Shaping a minibinder against a DUF1330 domain-containing protein

The starting design is a helical minibinder of 77 residues that lays its second helix across a DUF1330 domain-containing protein from Gammaproteobacteria. The structures and binding effects described here, however plausible, are computed rather than measured.

Target sequence: MEQKTPAYFIFNVTIHDYEAIKPYQEKVSSTYKPYGGKALVLTNNFETIEGNPLQGHLVILQFEDIQQAHAWHGSKAYQEILPYREKASTTNAWLVEGIFTK

Starting design: SILYNRKELEPLKYELAGRYIKEKYKNDKKVSKKQKKQHMLEVAVAMEWIINLRLDDSPTGKLTMDELLEIHRHVTQ

Along that helix, the binder's Glu42 hydrogen-bonds to the target's Tyr18 and His57, its Trp49 rests against the target's Tyr24, Gln25 and Leu42, and its Asp56 and Asp57 form salt bridges with the target's Lys33. The first helix reaches target Lys22 and Glu26, while the binder's tail meets target Asn45. Each round edits the working design, meaning the best one so far.

Problem: In your opinion, do E10G and E42D together push the predicted affinity up or down?

Solution: Neither direction, it seems. Glycine in the first helix gives up Glu10's salt bridge with target Lys22. In the second helix, the shorter Asp42 keeps both hydrogen bonds and adds packing against target His57. The effects may cancel or may both be small, and neither edit is kept.

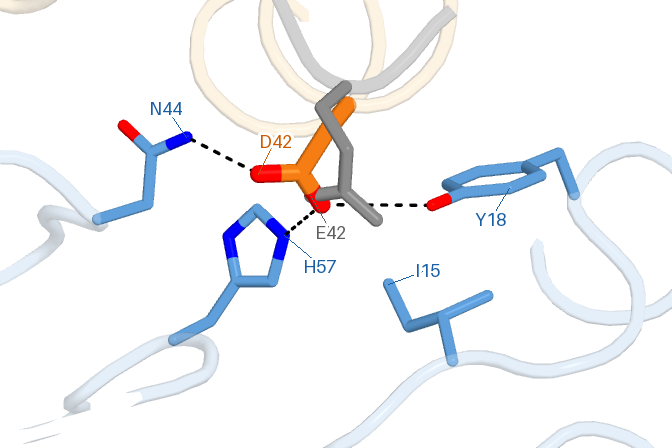
E42D beside target Tyr18, Asn44 and His57, with the old side chain in gray, the new one in orange and the target's residues in blue. The close-ups each come from a single predicted structure, whose polar contacts are dashed; the text goes by what most predictions agree on, which may be fewer bonds.

Problem: Can you work out the effect of N52H on how well the binder recognises the target?

Solution: Predicted recognition looks essentially the same. Histidine lies against target Gln25 and Glu26 just as asparagine does at this second-helix position, so the ring seems to add little. Asn52 stays.

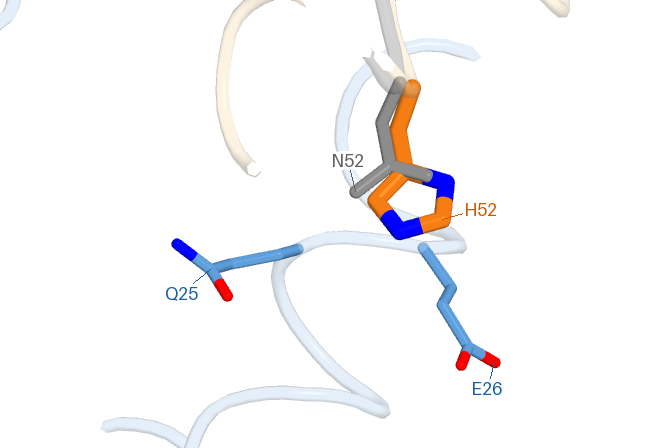
N52H beside target Gln25 and Glu26.

Problem: Does pairing E42D with V45A sacrifice binding strength?

Solution: No, predicted strength improves greatly. Asp42 retains the hydrogen bonds to target Tyr18 and His57 and adds bonds to Asn44. One turn along, Ala45 keeps valine's contacts with target Tyr18 and Gln25 but leaves His57. The binder's Trp49 now hydrogen-bonds to that histidine and also packs against target Ile21. Two smaller side chains may let the helix settle closer, though neither is tested alone. Both enter the working design.

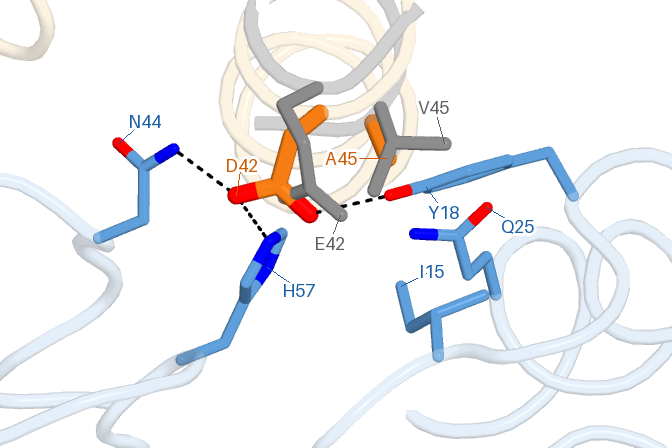
E42D and V45A among target Tyr18, Gln25, Asn44 and His57.

Problem: Relative to the working design, would Y14E be expected to raise or lower binding?

Solution: Lower it, most likely. Tyr14, in the first helix, hydrogen-bonds to target Lys22, whereas glutamate finds no lasting partner, perhaps because it lacks the reach to use its complementary charge. The binder's Asp42 also loses a bond to target Asn44. Tyr14 stays.

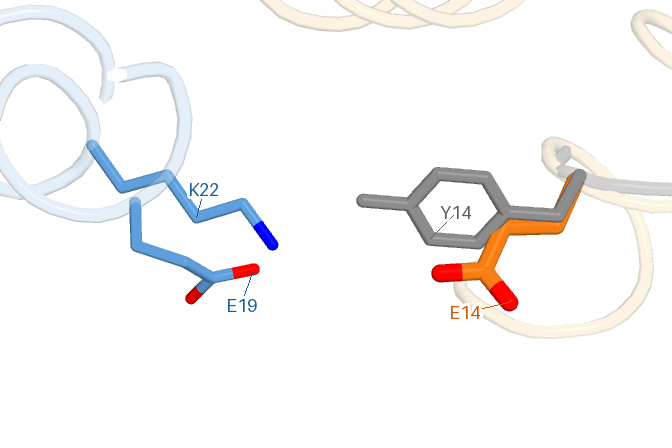
Y14E with target Glu19 and Lys22.

Problem: What binding outcome do you expect from A46H?

Solution: Binding is likely to be severely impaired. Ala46, in the second helix, sits against target Asn44. Histidine adds hydrogen bonds to that residue and to the backbone of target Leu42, but the binder's Asp42 loses bonds to target Asn44 and His57. The ring probably crowds a polar network worth more than its own new contacts. Ala46 stays.

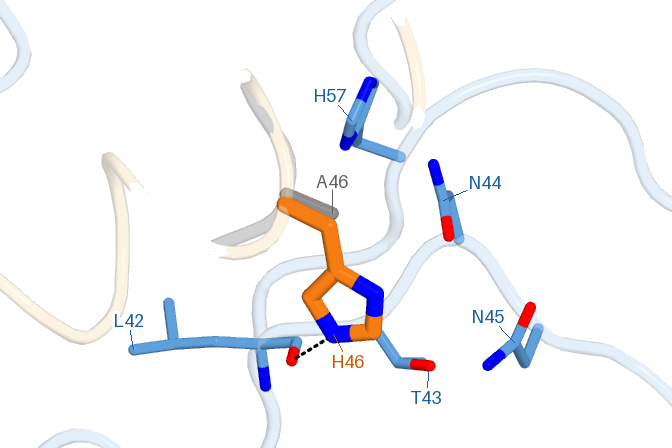
A46H among target Leu42, Thr43, Asn44 and His57.

Problem: Would you say V75A pushes affinity up or down?

Solution: Down, by prediction. Val75, in the third helix, makes a backbone hydrogen bond with target Asn45, while alanine only grazes Asn44 and Asn45. The binder's Asp42 also loses its bonds to target Asn44. Valine's bulk may help position the binder against this loop, and it is retained.

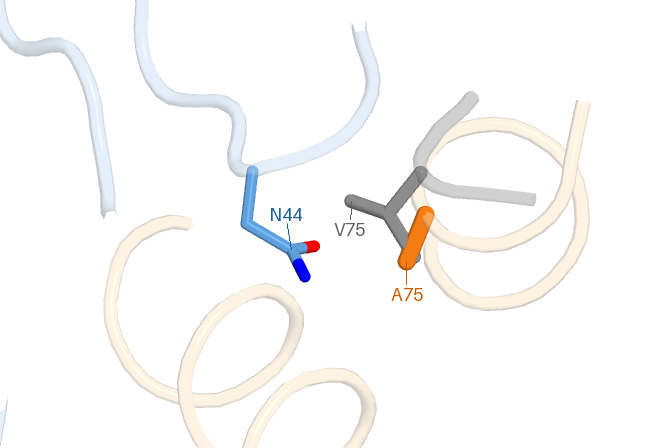
V75A near target Asn44.

Problem: How do you think E10W affects recognition of the target?

Solution: Modelled recognition suffers. Tryptophan trades Glu10's salt bridge with target Lys22 for a glancing contact, and the binder's Glu48 pairs with that lysine while leaving target Gln25. The first round's pair of edits removes the same bridge without net harm, so the bulky ring or the rearrangement may share the blame. Glu10 stays.

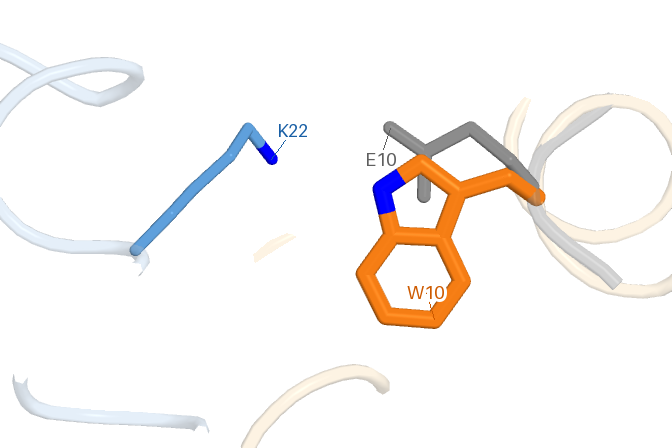
E10W near target Lys22.

Problem: Does T76H sacrifice binding strength?

Solution: Yes, predicted strength falls. Threonine and histidine both merely brush target Asn45 from the third helix, so the contacts do not explain the loss. The edit is dropped.

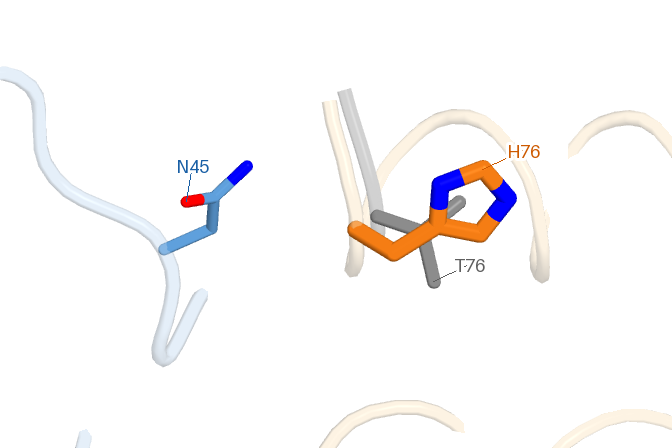
T76H near target Asn45.

Problem: Would D42F and D56H together be expected to raise or lower binding?

Solution: Lower it, most likely, and by a lot. Phe42 lies against target Asn44, Gly56 and His57, but its ring cannot replace aspartate's hydrogen bonds, and the binder's Trp49 loses its bond to His57 too. Farther along the helix, His56 exchanges a hydrogen bond to target Ser29 and a salt bridge with Lys33 for simple packing. Losing either carboxylate could account for the result, and both aspartates stay.

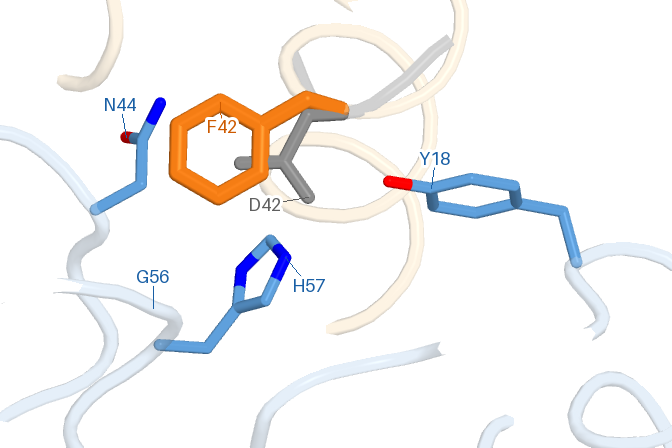
D42F among target Tyr18, Asn44, Gly56 and His57.

Problem: How should D42H with A46S compare with the working design?

Solution: Binding is likely to be far weaker. His42 still hydrogen-bonds to target Asn44 and His57 but loses aspartate's hold on Tyr18. Ser46 adds bonds to the same asparagine and histidine, while the binder's Trp49 loses its bond to that histidine. The new side chains may disturb an already well-matched network, though their effects cannot be separated. Neither is kept.

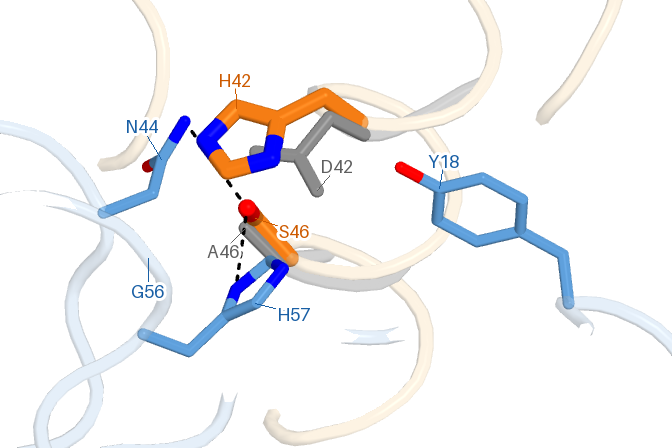
D42H and A46S among target Tyr18, Asn44, Gly56 and His57.

Problem: In your view, does E48Y move affinity up or down?

Solution: Up, according to the prediction. Glu48, in the second helix, touches target Gln25 but places its negative charge near target Glu26. Tyrosine hydrogen-bonds to that glutamate and packs against target Lys22, Gln25 and Glu26. Turning repulsion into contact plausibly explains the gain, which comes even though the binder's Asp42 loses its bonds to target Asn44. E48Y joins the working design.

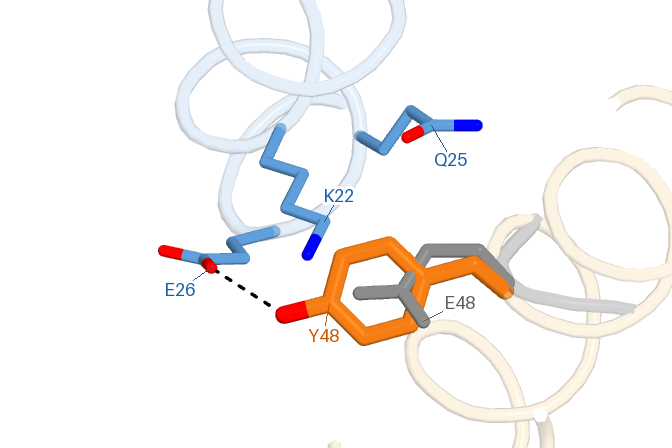
E48Y beside target Lys22, Gln25 and Glu26.

Problem: What does L53E do to recognition of the target?

Solution: Predicted recognition looks much the same. Leu53, in the second helix, only skims target Ser29, Tyr32, Ala39 and Leu42. Glutamate rests on that leucine and forms a salt bridge with target Lys33. The binder's Asp56 and Asp57 already pair with this lysine, so another acid may add little. Leu53 stays.

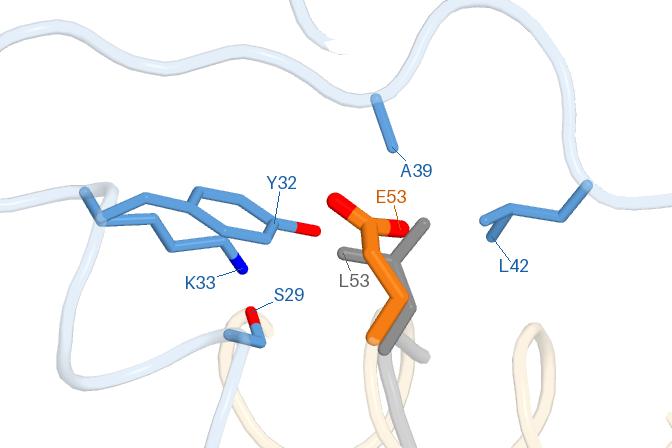
L53E among target Ser29, Tyr32, Lys33 and Leu42.

Problem: Does Q77H cost any binding strength?

Solution: No, predicted strength is preserved. The binder's terminal residue goes from a backbone hydrogen bond with target Asn45 to a faint touch, suggesting that this bond contributes little. With nothing gained, Gln77 stays.

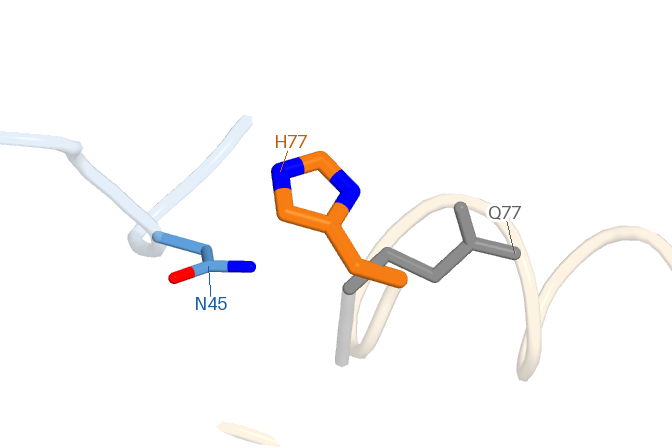
Q77H near target Asn45.

Problem: Would you expect Q38L to raise or lower binding?

Solution: Raise it, most likely. By now Gln38, in the second helix, hardly reaches target Tyr18, and the same is true of leucine. The difference appears a turn away, where the binder's Asp42 regains its hydrogen bonds to target Asn44 and its packing against His57. Leucine favors helices and may steady this segment, an indirect effect that the contacts cannot confirm. Q38L is carried forward.

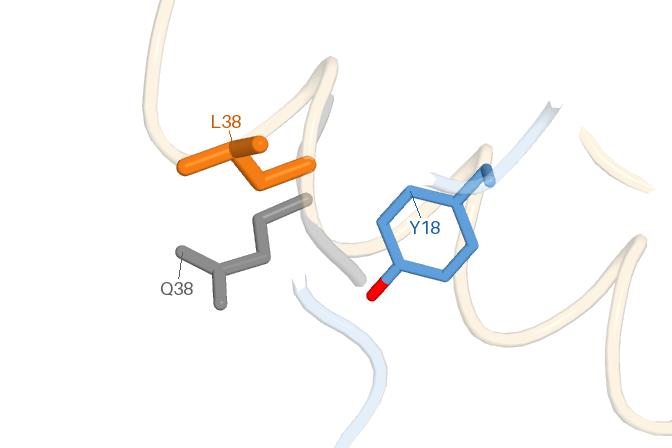
Q38L near target Tyr18.

Problem: What is the expected outcome of R6A relative to the working design?

Solution: Binding is likely comparable. Arg6, in the first helix, leans on target Glu26, and alanine gives up that contact. Meanwhile the binder's His74 gains a hydrogen bond to the backbone of target Leu42. The arginine appears dispensable, but the edit is not kept.

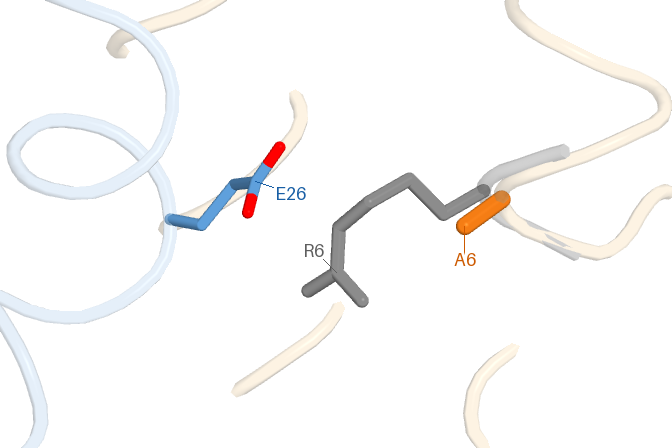
R6A with target Glu26.

Problem: Which way, if either, do you think A45S pushes affinity?

Solution: Neither way, the prediction suggests. Serine keeps alanine's contacts with target Tyr18 and Gln25 and adds a hydrogen bond to the latter. The binder's His74 gains a bond to target Leu42, while its Asp42 loses a backbone bond with target Asn44. Either small side chain seems to fit, and Ala45 stays.

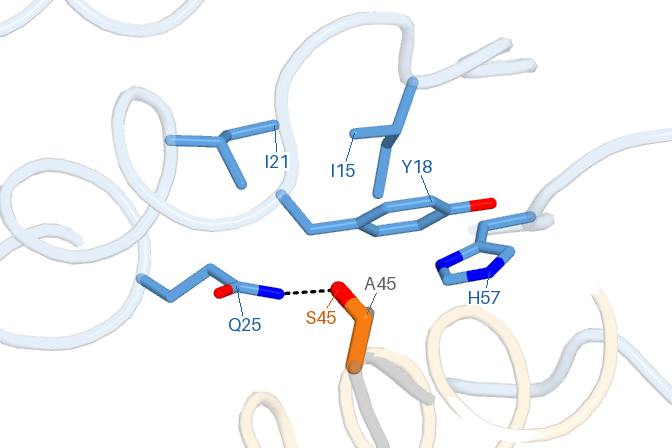
A45S among target Tyr18, Ile21, Gln25 and His57.

Problem: How does N52H affect recognition when made in the present working design?

Solution: Predicted recognition suffers. Asn52 touches target Gln25 and Glu26, but histidine now keeps only Glu26, and a new bond from the binder's His74 to target Leu42 does not make up the difference. The same edit is neutral in the starting design, so the changed surroundings, perhaps the binder's Tyr48 a turn away, seem to matter. Asn52 stays.

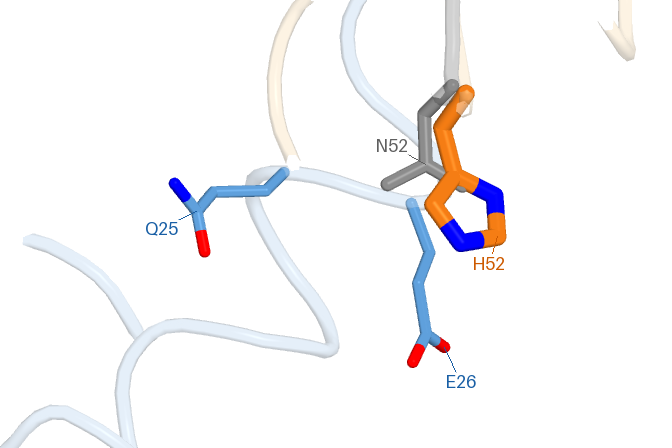
N52H with target Gln25 and Glu26.

The best design overall carries Q38L, E42D, V45A and E48Y. It is predicted to bind far better than the start, and its interface is modelled with confidence.

Final design: SILYNRKELEPLKYELAGRYIKEKYKNDKKVSKKQKKLHMLDVAAAMYWIINLRLDDSPTGKLTMDELLEIHRHVTQ

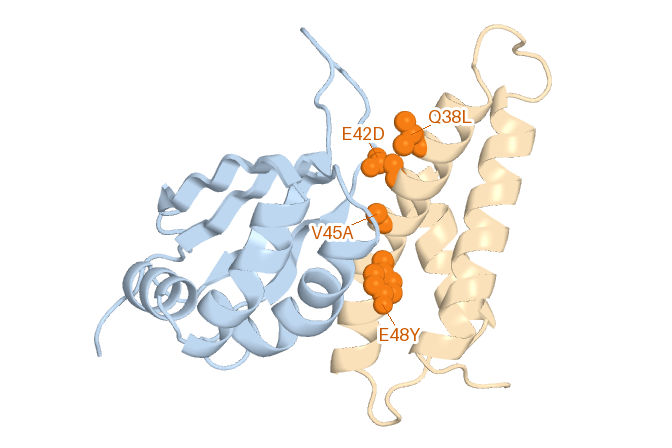
The whole final complex, with the target in pale blue, the binder in pale orange and the side chains that differ from the start as orange spheres.

The predictions favor a binder whose second helix fits closely against target Tyr18, Asn44 and His57. That means a short acid at binder position 42 together with alanine or serine at 45 and alanine at 46, with leucine at 38 apparently helping indirectly. The binder's Trp49 supplies broad packing and a hydrogen bond to target His57, while tyrosine at 48 suits target Glu26 better than another acid does.

Around this core, the favored design keeps binder Glu10 and Tyr14 at target Lys22, Asn52 at target Gln25 and Glu26, Asp56 and Asp57 at target Lys33, and Val75 at target Asn45. The predictions argue against rings at binder positions 42 and 46, which feature in all the largest losses, although those at 42 come with other edits. They also discourage tryptophan at 10 and histidine at 52 or 76, and they give little reward for an extra polar contact that duplicates or displaces an existing one.